Mutational analysis of a minibinder against a YCII-related domain-containing protein

The target is a YCII-related domain-containing protein from Chlorellaceae.

Target sequence: MQASAASGNTYHVLQYKFVPDMETKRAPVRQAHLDYLKNLADEKKLAMGGALVEPLDSSLLIFRNISKEEVEKIAVEDPYTKGDLVAEWTVRRYMRVVGDAE

Starting minibinder sequence: GEEEEEEEEERDRRFMEWLLEGYVKLLAQPYSEEELEKIRKAAREMVAKKEGAEEYLRRIDEKYEERMARRRRRGSSSSSSQ

Folding the sequences together gives this model.
């Protein structure tokens, strides 16, 4: 009942700050990371995912309808994190005002 | 407990298998020797502290040497000091 009382979609943003030389270092596990994200999108948990480029130094992943704690677990288990490619990450609640992130 | 430990070890093994698969595909690309050395180093660093890493460190190095052996077969085998 608590979920129905908080009607509408909820969102959280996971941000990664990458290690230096990410383009080279991620190469052996990049496909594993993409597959990991695809599974989360297929489960309807990941609404949008991508990296900030010029330079490639961070990532922004938008999740929906899962708890902050679940997003934190997703971050810890990410192939990029398991491979020590993520220097820091943060998770914050995100209020969607506009856009098609359904 | 023992079940939680086994699950973490299995997740780490899965990660290392995925890493090795991606690494082998990269070794097939026309990278320079310098680039291949950087890729090898990155792969090794990603597994080095994980339980069971010894097998994967060996496999990473074996695949690297196989790739370098193919390069040496196409080139002159006589060596001169660098």
């Amino acid at each position: 009942m608590q979920a129905s009382a908080a009607s509408g979609n909820t969102y959280h943003v996971l941000q990664y700050k990458f290690v230096p030389d990410m383009e080279t270092k991620r190469a052996p596990v990049r496909q594993a990371h993409l597959d990991y994200l695809k599974n989360l999108a297929d489960e309807k948990k990941l609404a949008m995912g991508g990296a900030l480029v010029e330079p490639l130094d961070s990532s922004l992943l938008i999740f929906r309808n899962i708890s902050k704690e679940e997003v934190e677990k997703i971050a810890v288990e990410d192939p990029y994190t398991k491979g020590d490619l993520v220097a820091e990450w943060t998770v914050r609640r995100y209020m969607r005002v506009v856009g098609d992130a359904e | 407990g023992e079940e939680e430990e086994e699950e973490e070890e299995e997740r780490d093994r899965r990660f290392m298998e995925w890493l090795l698969e991606g690494y082998v595909k990269l070794l097939a690309q026309p990278y320079s020797e310098e680039e291949l050395e950087k890729i090898r180093k990155a792969a090794r660093e990603m597994v080095a502290k994980k339980e069971g890493a010894e097998e994967y460190l060996r496999r990473i190095d074996e695949k690297y040497e196989e790739r370098m052996a193919r390069r040496r077969r196409r080139g002159s085998s006589s060596s001169s000091s660098q």

All structures and outcomes described here are computed, so each gain or loss reflects a prediction about the interface and not a measured affinity.

The first trial, F15D in the binder's first helix, gives a large predicted loss of affinity. In the starting design, which serves as the working design, Phe15 lies against Val29, Pro79, Lys82 and Gly83 of the target. With aspartate, the binder cannot be placed reliably. A short, charged side chain is probably a poor substitute for a ring covering this mostly nonpolar surface, even with a target lysine nearby.

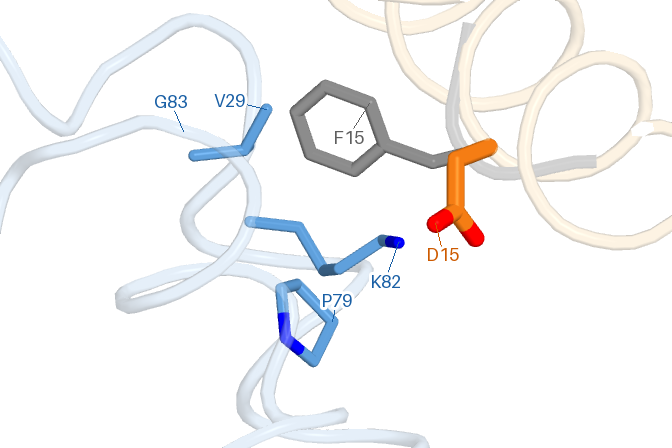
F15D laid onto the earlier pose beside target Val29, Pro79, Lys82 and Gly83, with the old side chain in gray, the new one in orange and target residues in blue. Each close-up shows one of several predicted models, with close polar atoms joined by dashes; the text goes by what most predictions agree on, which may be fewer bonds.

A42V, in the second helix, leaves predicted affinity essentially unchanged. Ala42 only grazes target Lys25, whereas valine rests against both Lys25 and Pro28, and binder Lys38 gains contact with target Thr24. The site evidently has room for a small branched side chain, but the added packing brings no clear benefit, and alanine stays.

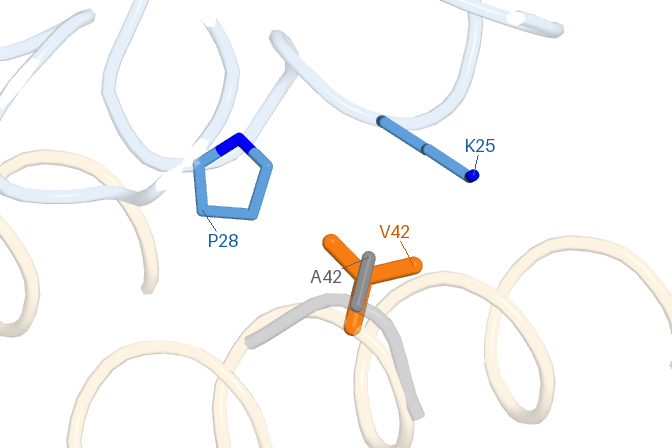
A42V with target Lys25 and Pro28.

One turn further along that helix, M46W is expected to reduce affinity greatly. Met46 fits against target Pro28, Val29, Gly83 and Leu85, and the tryptophan variant has no dependable binding arrangement. Both residues are hydrophobic, which suggests a problem of shape: methionine can bend to follow the surface, while a broad, rigid indole may not fit.

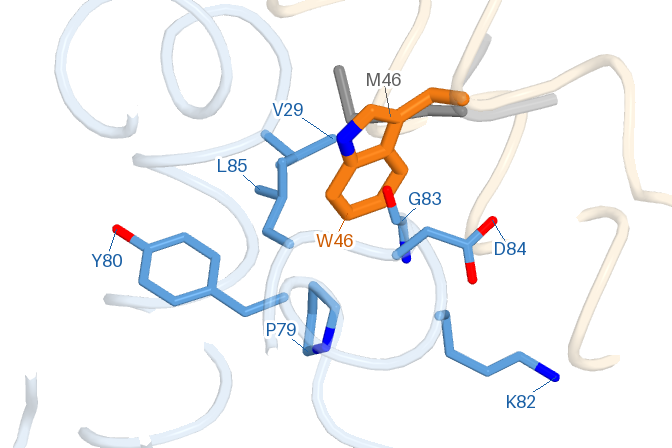
M46W laid onto the earlier pose, with target Val29, Pro79, Tyr80, Lys82, Gly83, Asp84 and Leu85.

The double mutation D12A/K50S produces a large predicted loss. Asp12, in the first helix, forms a salt bridge with target Lys82. Lys50, in a binder loop, hydrogen-bonds to the backbone of the same residue, although this brings their positive charges close. Alanine cannot form the bridge, serine has much less reach than lysine, and the variant's position on the target is uncertain. The loss cannot be assigned to either mutation alone.

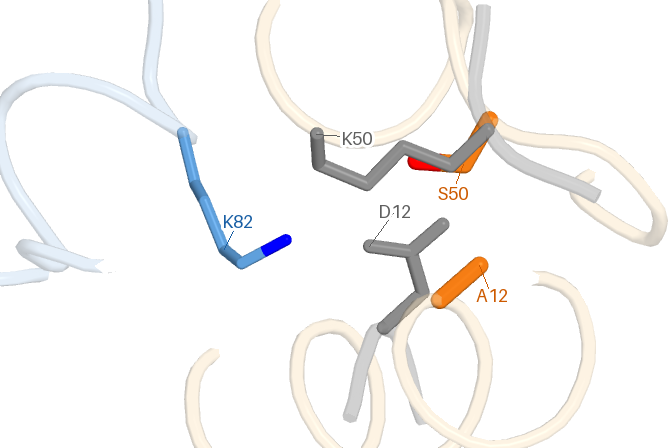
D12A/K50S with target Lys82.

Y23V, in the first helix, is expected to reduce affinity. Tyr23 makes only marginal contact with target Pro28, yet no convincing complex emerges with valine in its place. So light a contact does not explain the result. The ring may help support the binder's own fold, a role that a small, β-branched residue would fill poorly.

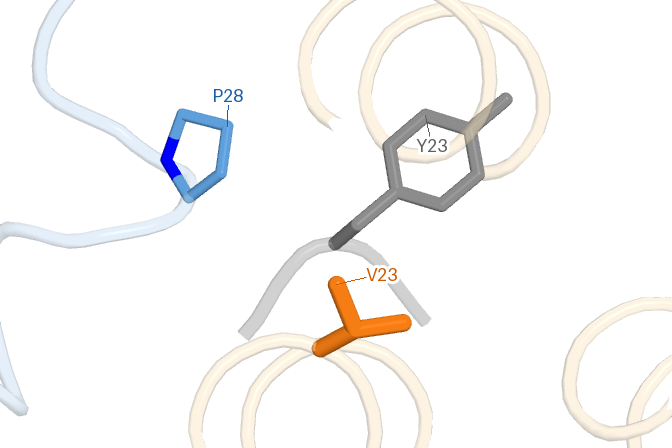
Y23V with target Pro28.

The loop mutation K50W also brings a predicted loss. Tryptophan lies against target Lys82, replacing both the backbone hydrogen bond and the close approach of like charges, while binder Lys49 gains a salt bridge with target Asp84. These new contacts apparently do not compensate for the change at this polar site, and the starting sequence remains the working design.

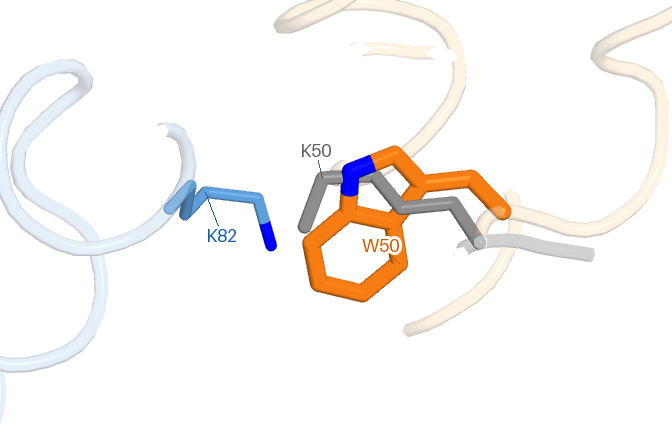
K50W with target Lys82.

W18I, in the first helix, is expected to enhance affinity greatly. Trp18 packs against target Ala32 and Pro79, whereas isoleucine only brushes Ala32. The unfavorable proximity of binder Lys50 to target Lys82 also disappears. Since direct contact decreases, one plausible reading is that the bulky indole hinders the seating of the rest of the helix and a smaller hydrophobic residue relieves the crowding. The W18I variant becomes the working design.

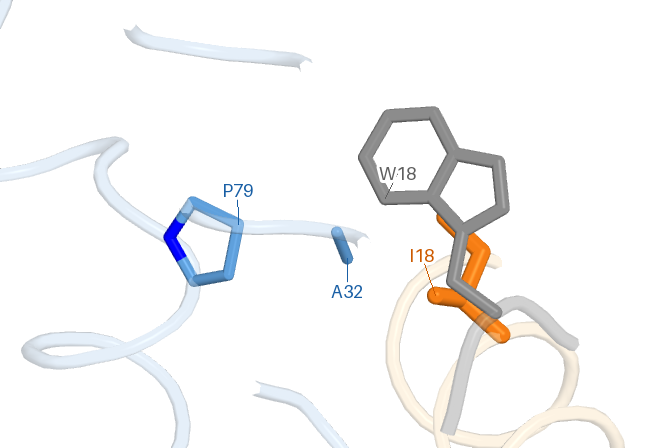
W18I with target Ala32 and Pro79.

On this background, E8P/I39V gives a predicted loss. Glu8, in the first helix, forms a salt bridge with target Lys82 while lying near the like-charged target Glu77. Proline keeps no steady contact, and the bridge from binder Asp12 to Lys82 is lost too. In the second helix, Val39 skims target Pro28 much as Ile39 does. The lost bridges and proline's tendency to disrupt helices make E8P the likelier cause, but the pair does not isolate it.

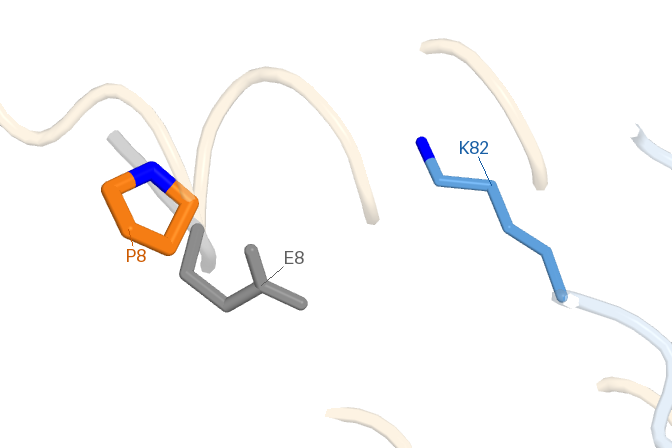
The E8P mutation of E8P/I39V, with target Lys82.

E2A has no appreciable effect on predicted affinity. The position lies near the start of the first helix, where neither glutamate nor alanine engages the target consistently. A charge so far from the interface appears to matter little, and the mutation is not carried forward.

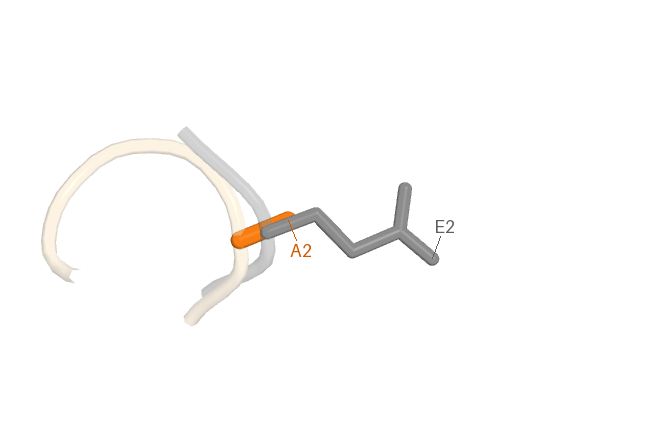
E2A, with no target residue close enough to be drawn.

With Y23K, the predicted loss is large. Tyr23 again has only a glancing contact with target Pro28, and the lysine variant finds no well-defined place on the target. Both a small hydrophobic residue and a long charged one thus fare worse than tyrosine. This is consistent with a structural role for the aromatic ring, although the target contacts cannot establish one.

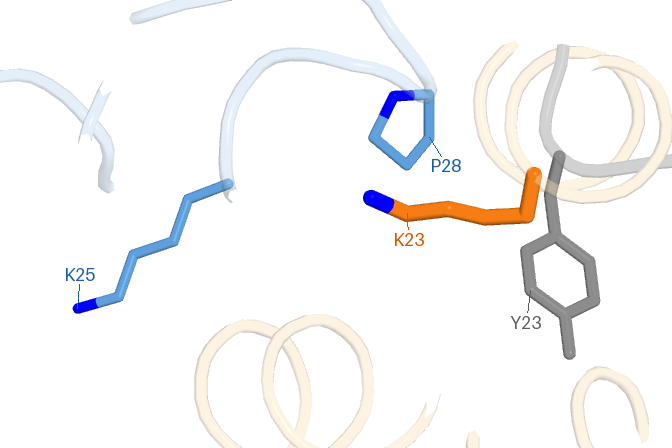
Y23K laid onto the earlier pose, with target Lys25 and Pro28.

A42K is expected to reduce affinity. In the working design, Ala42 sits against target Lys25. Lysine contacts target Pro28 instead, and the binder adopts a different orientation. Because valine is tolerated here, the likely difficulty is the length of the new side chain, its positive charge beside Lys25, or both.

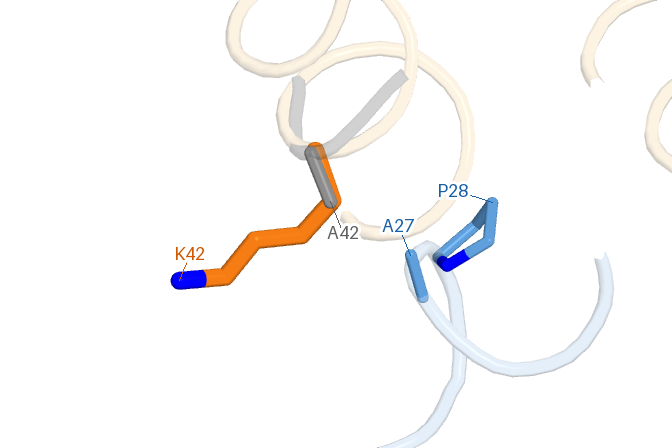
A42K with target Ala27 and Pro28, the old binder laid onto the new pose.

F15W/K38N results in a large predicted loss. Trp15 covers the same target residues as Phe15, namely Val29, Pro79, Lys82 and Gly83. In the second helix, Asn38 loses the light contact that Lys38 makes with target Thr24, and elsewhere the salt bridge from binder Glu8 to target Lys82 disappears. The larger ring may disturb the fit, or asparagine may be too short to replace lysine. Their contributions cannot be separated, but keeping the same neighbors at position 15 clearly does not guarantee the same outcome.

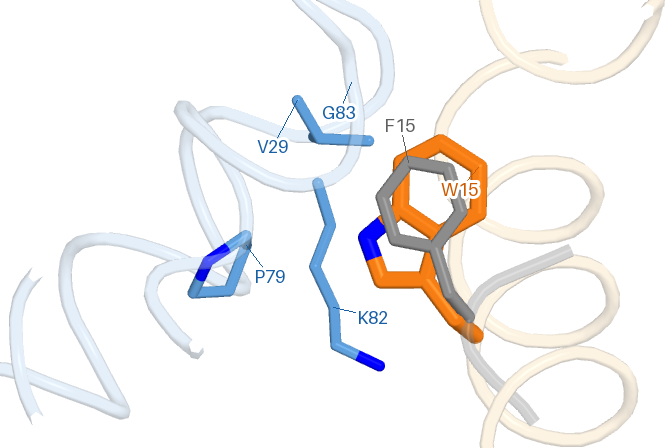
The F15W mutation of F15W/K38N, with target Val29, Pro79, Lys82 and Gly83.

The single mutation K38T is expected to reduce affinity. Threonine makes no lasting contact where Lys38 reaches the edge of target Thr24, and the binder shifts its position. Lysine therefore seems more useful than its modest contact suggests, perhaps through its reach, its charge or its greater preference for a helix. The working design still carries W18I alone.

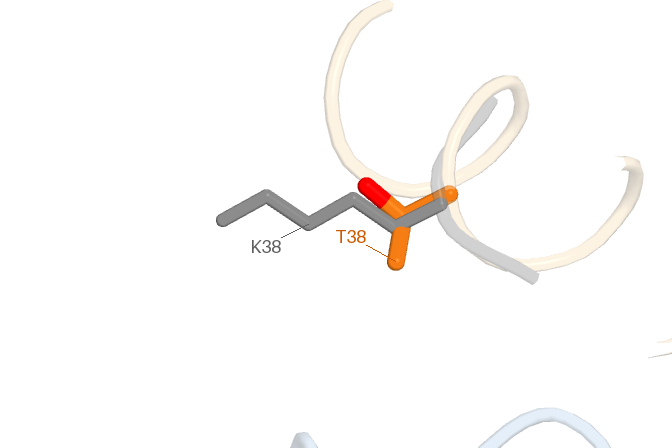
K38T, with the old binder laid onto the new pose and no target residue close enough to be drawn.

L26Q, in the first helix, yields a predicted gain. Leu26 rests on target Ala27 and Pro28, while glutamine keeps only the Ala27 contact. The contacts alone do not account for the improvement. If this position is partly exposed, glutamine may suit it by packing with its methylene groups while leaving its amide in water. L26Q joins W18I in the working design.

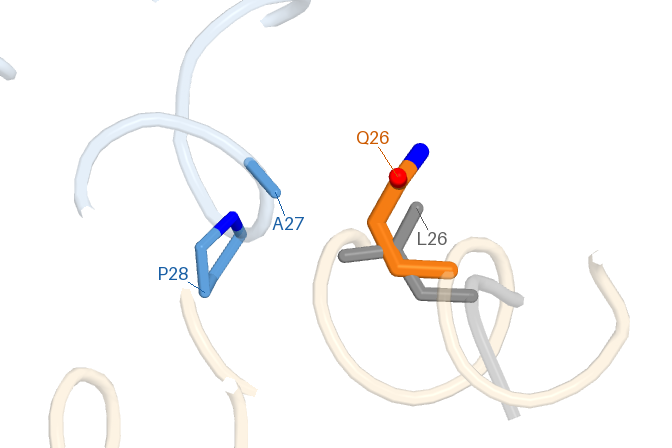
L26Q with target Ala27 and Pro28.

L19V/E35K is expected to enhance affinity. In the first helix, Leu19 packs against target Val29, whereas the shorter valine lightly touches Pro28 and Val29. Position 35, in the second helix, has no steady target contact with either charge. Elsewhere, binder Ala43 settles onto target Pro28. Target Lys82 loses its salt bridge with Asp12 and its backbone hydrogen bond with Lys50, but is also no longer close to the like charge of binder Arg11. The smaller residue may let the second helix approach Pro28, though an indirect effect of the charge reversal cannot be excluded. Both mutations are carried forward.

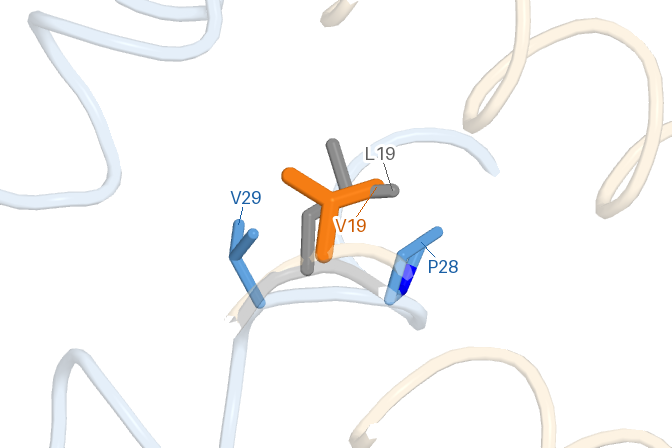
The L19V mutation of L19V/E35K, with target Pro28 and Val29.

For A42S, predicted affinity stays about the same. Serine preserves the packing of Ala42 against target Lys25 and adds a hydrogen bond to that residue's backbone. The bond may merely repay the cost of taking the hydroxyl out of water. As with valine, a small replacement is tolerated without an evident advantage, so Ala42 is retained.

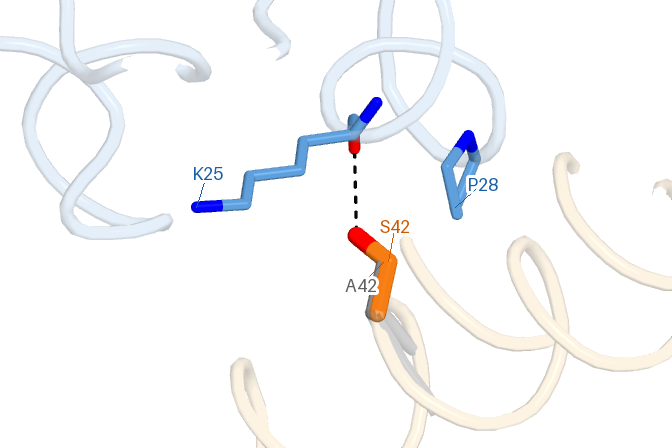
A42S with target Lys25 and Pro28.

V19I/K38L leads to a predicted loss. Ile19 grazes target Pro28 and Val29 just as Val19 does. Lys38 packs against target Thr24 in the working design, but leucine makes only a faint contact there, and binder Ile39 loses its packing on Pro28. Extra bulk at position 19 might hold the second helix away, and the loss with K38T makes removal of the lysine an equally reasonable suspect. Neither mutation is kept.

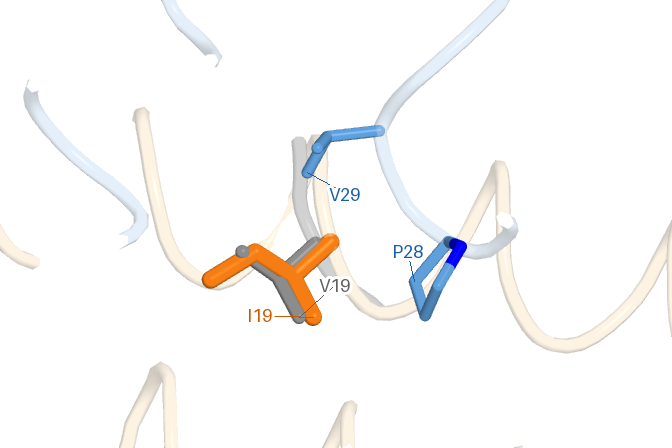
The V19I mutation of V19I/K38L, with target Pro28 and Val29.

F15Q is expected to reduce affinity sharply. Phe15 still lies on target Val29, Pro79, Lys82 and Gly83, and without it the modelled complex is again unreliable. Because glutamine is neutral, the similar result with aspartate is unlikely to stem from charge alone. Both point to a need for a nonpolar side chain that fits this patch.

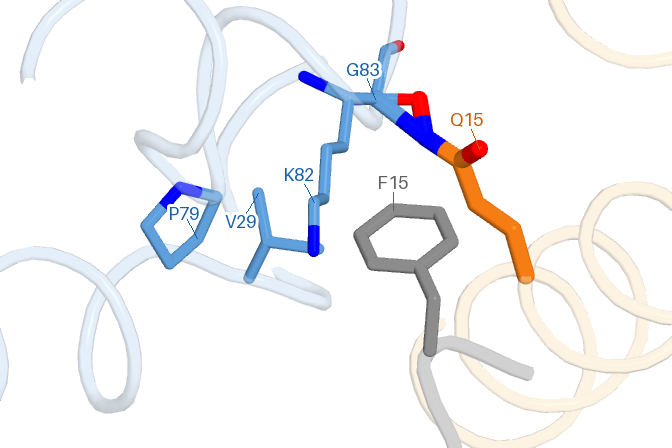
F15Q with target Val29, Pro79, Lys82 and Gly83.

The best design overall carries W18I/L19V/L26Q/E35K. It shows a large predicted gain in affinity over the starting design, and its interface is modelled with confidence.

Final minibinder sequence: GEEEEEEEEERDRRFMEIVLEGYVKQLAQPYSEEKLEKIRKAAREMVAKKEGAEEYLRRIDEKYEERMARRRRRGSSSSSSQ

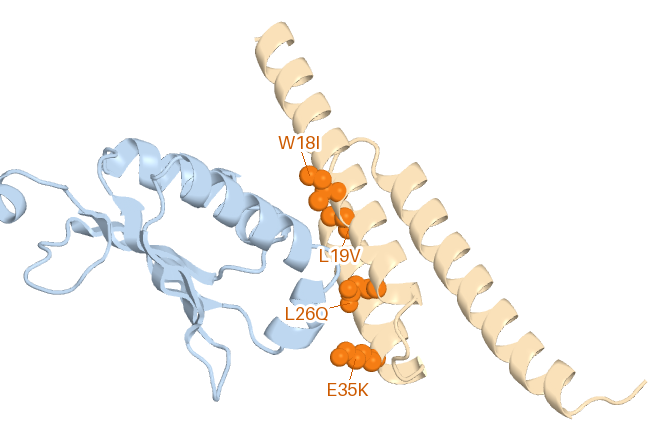
The whole final complex, with the target in pale blue, the binder in pale orange and the side chains that differ from the start as orange spheres.

For this target, the predictions favor a binder built around Phe15 and Met46. Phenylalanine covers target Val29 and the helical residues Pro79, Lys82 and Gly83, while flexible methionine fits against Gly83 and the loop residues Pro28, Val29 and Leu85. Around this center, binder Ile39 packs on target Ala27 and Pro28, Ala43 on Pro28, Gln26 on Ala27, Ala42 on Lys25 and Lys38 on Thr24. Position 42 suits a small residue, with alanine, valine and serine about equivalent, and position 38 does best with lysine among the residues tried. Moderate size is preferred along the first helix, with isoleucine at 18 and, in combination with Lys35, valine at 19. Tyr23 is worth keeping despite its scant contact with the target.

The predictions disfavor polar or charged residues at binder position 15, tryptophan at 18, 46 or 50, lysine at 42, and valine or lysine at 23. Tryptophan at 15 and proline at 8 are also suspect, although each is tested only in a pair. The polar contacts with target Lys82 call for caution: mutations of the residues that make them accompany predicted losses, yet the final design does well without those bonds. Overall, a close fit on the nonpolar surface around target Pro28 and Val29 appears to count for more than added bulk or additional contacts.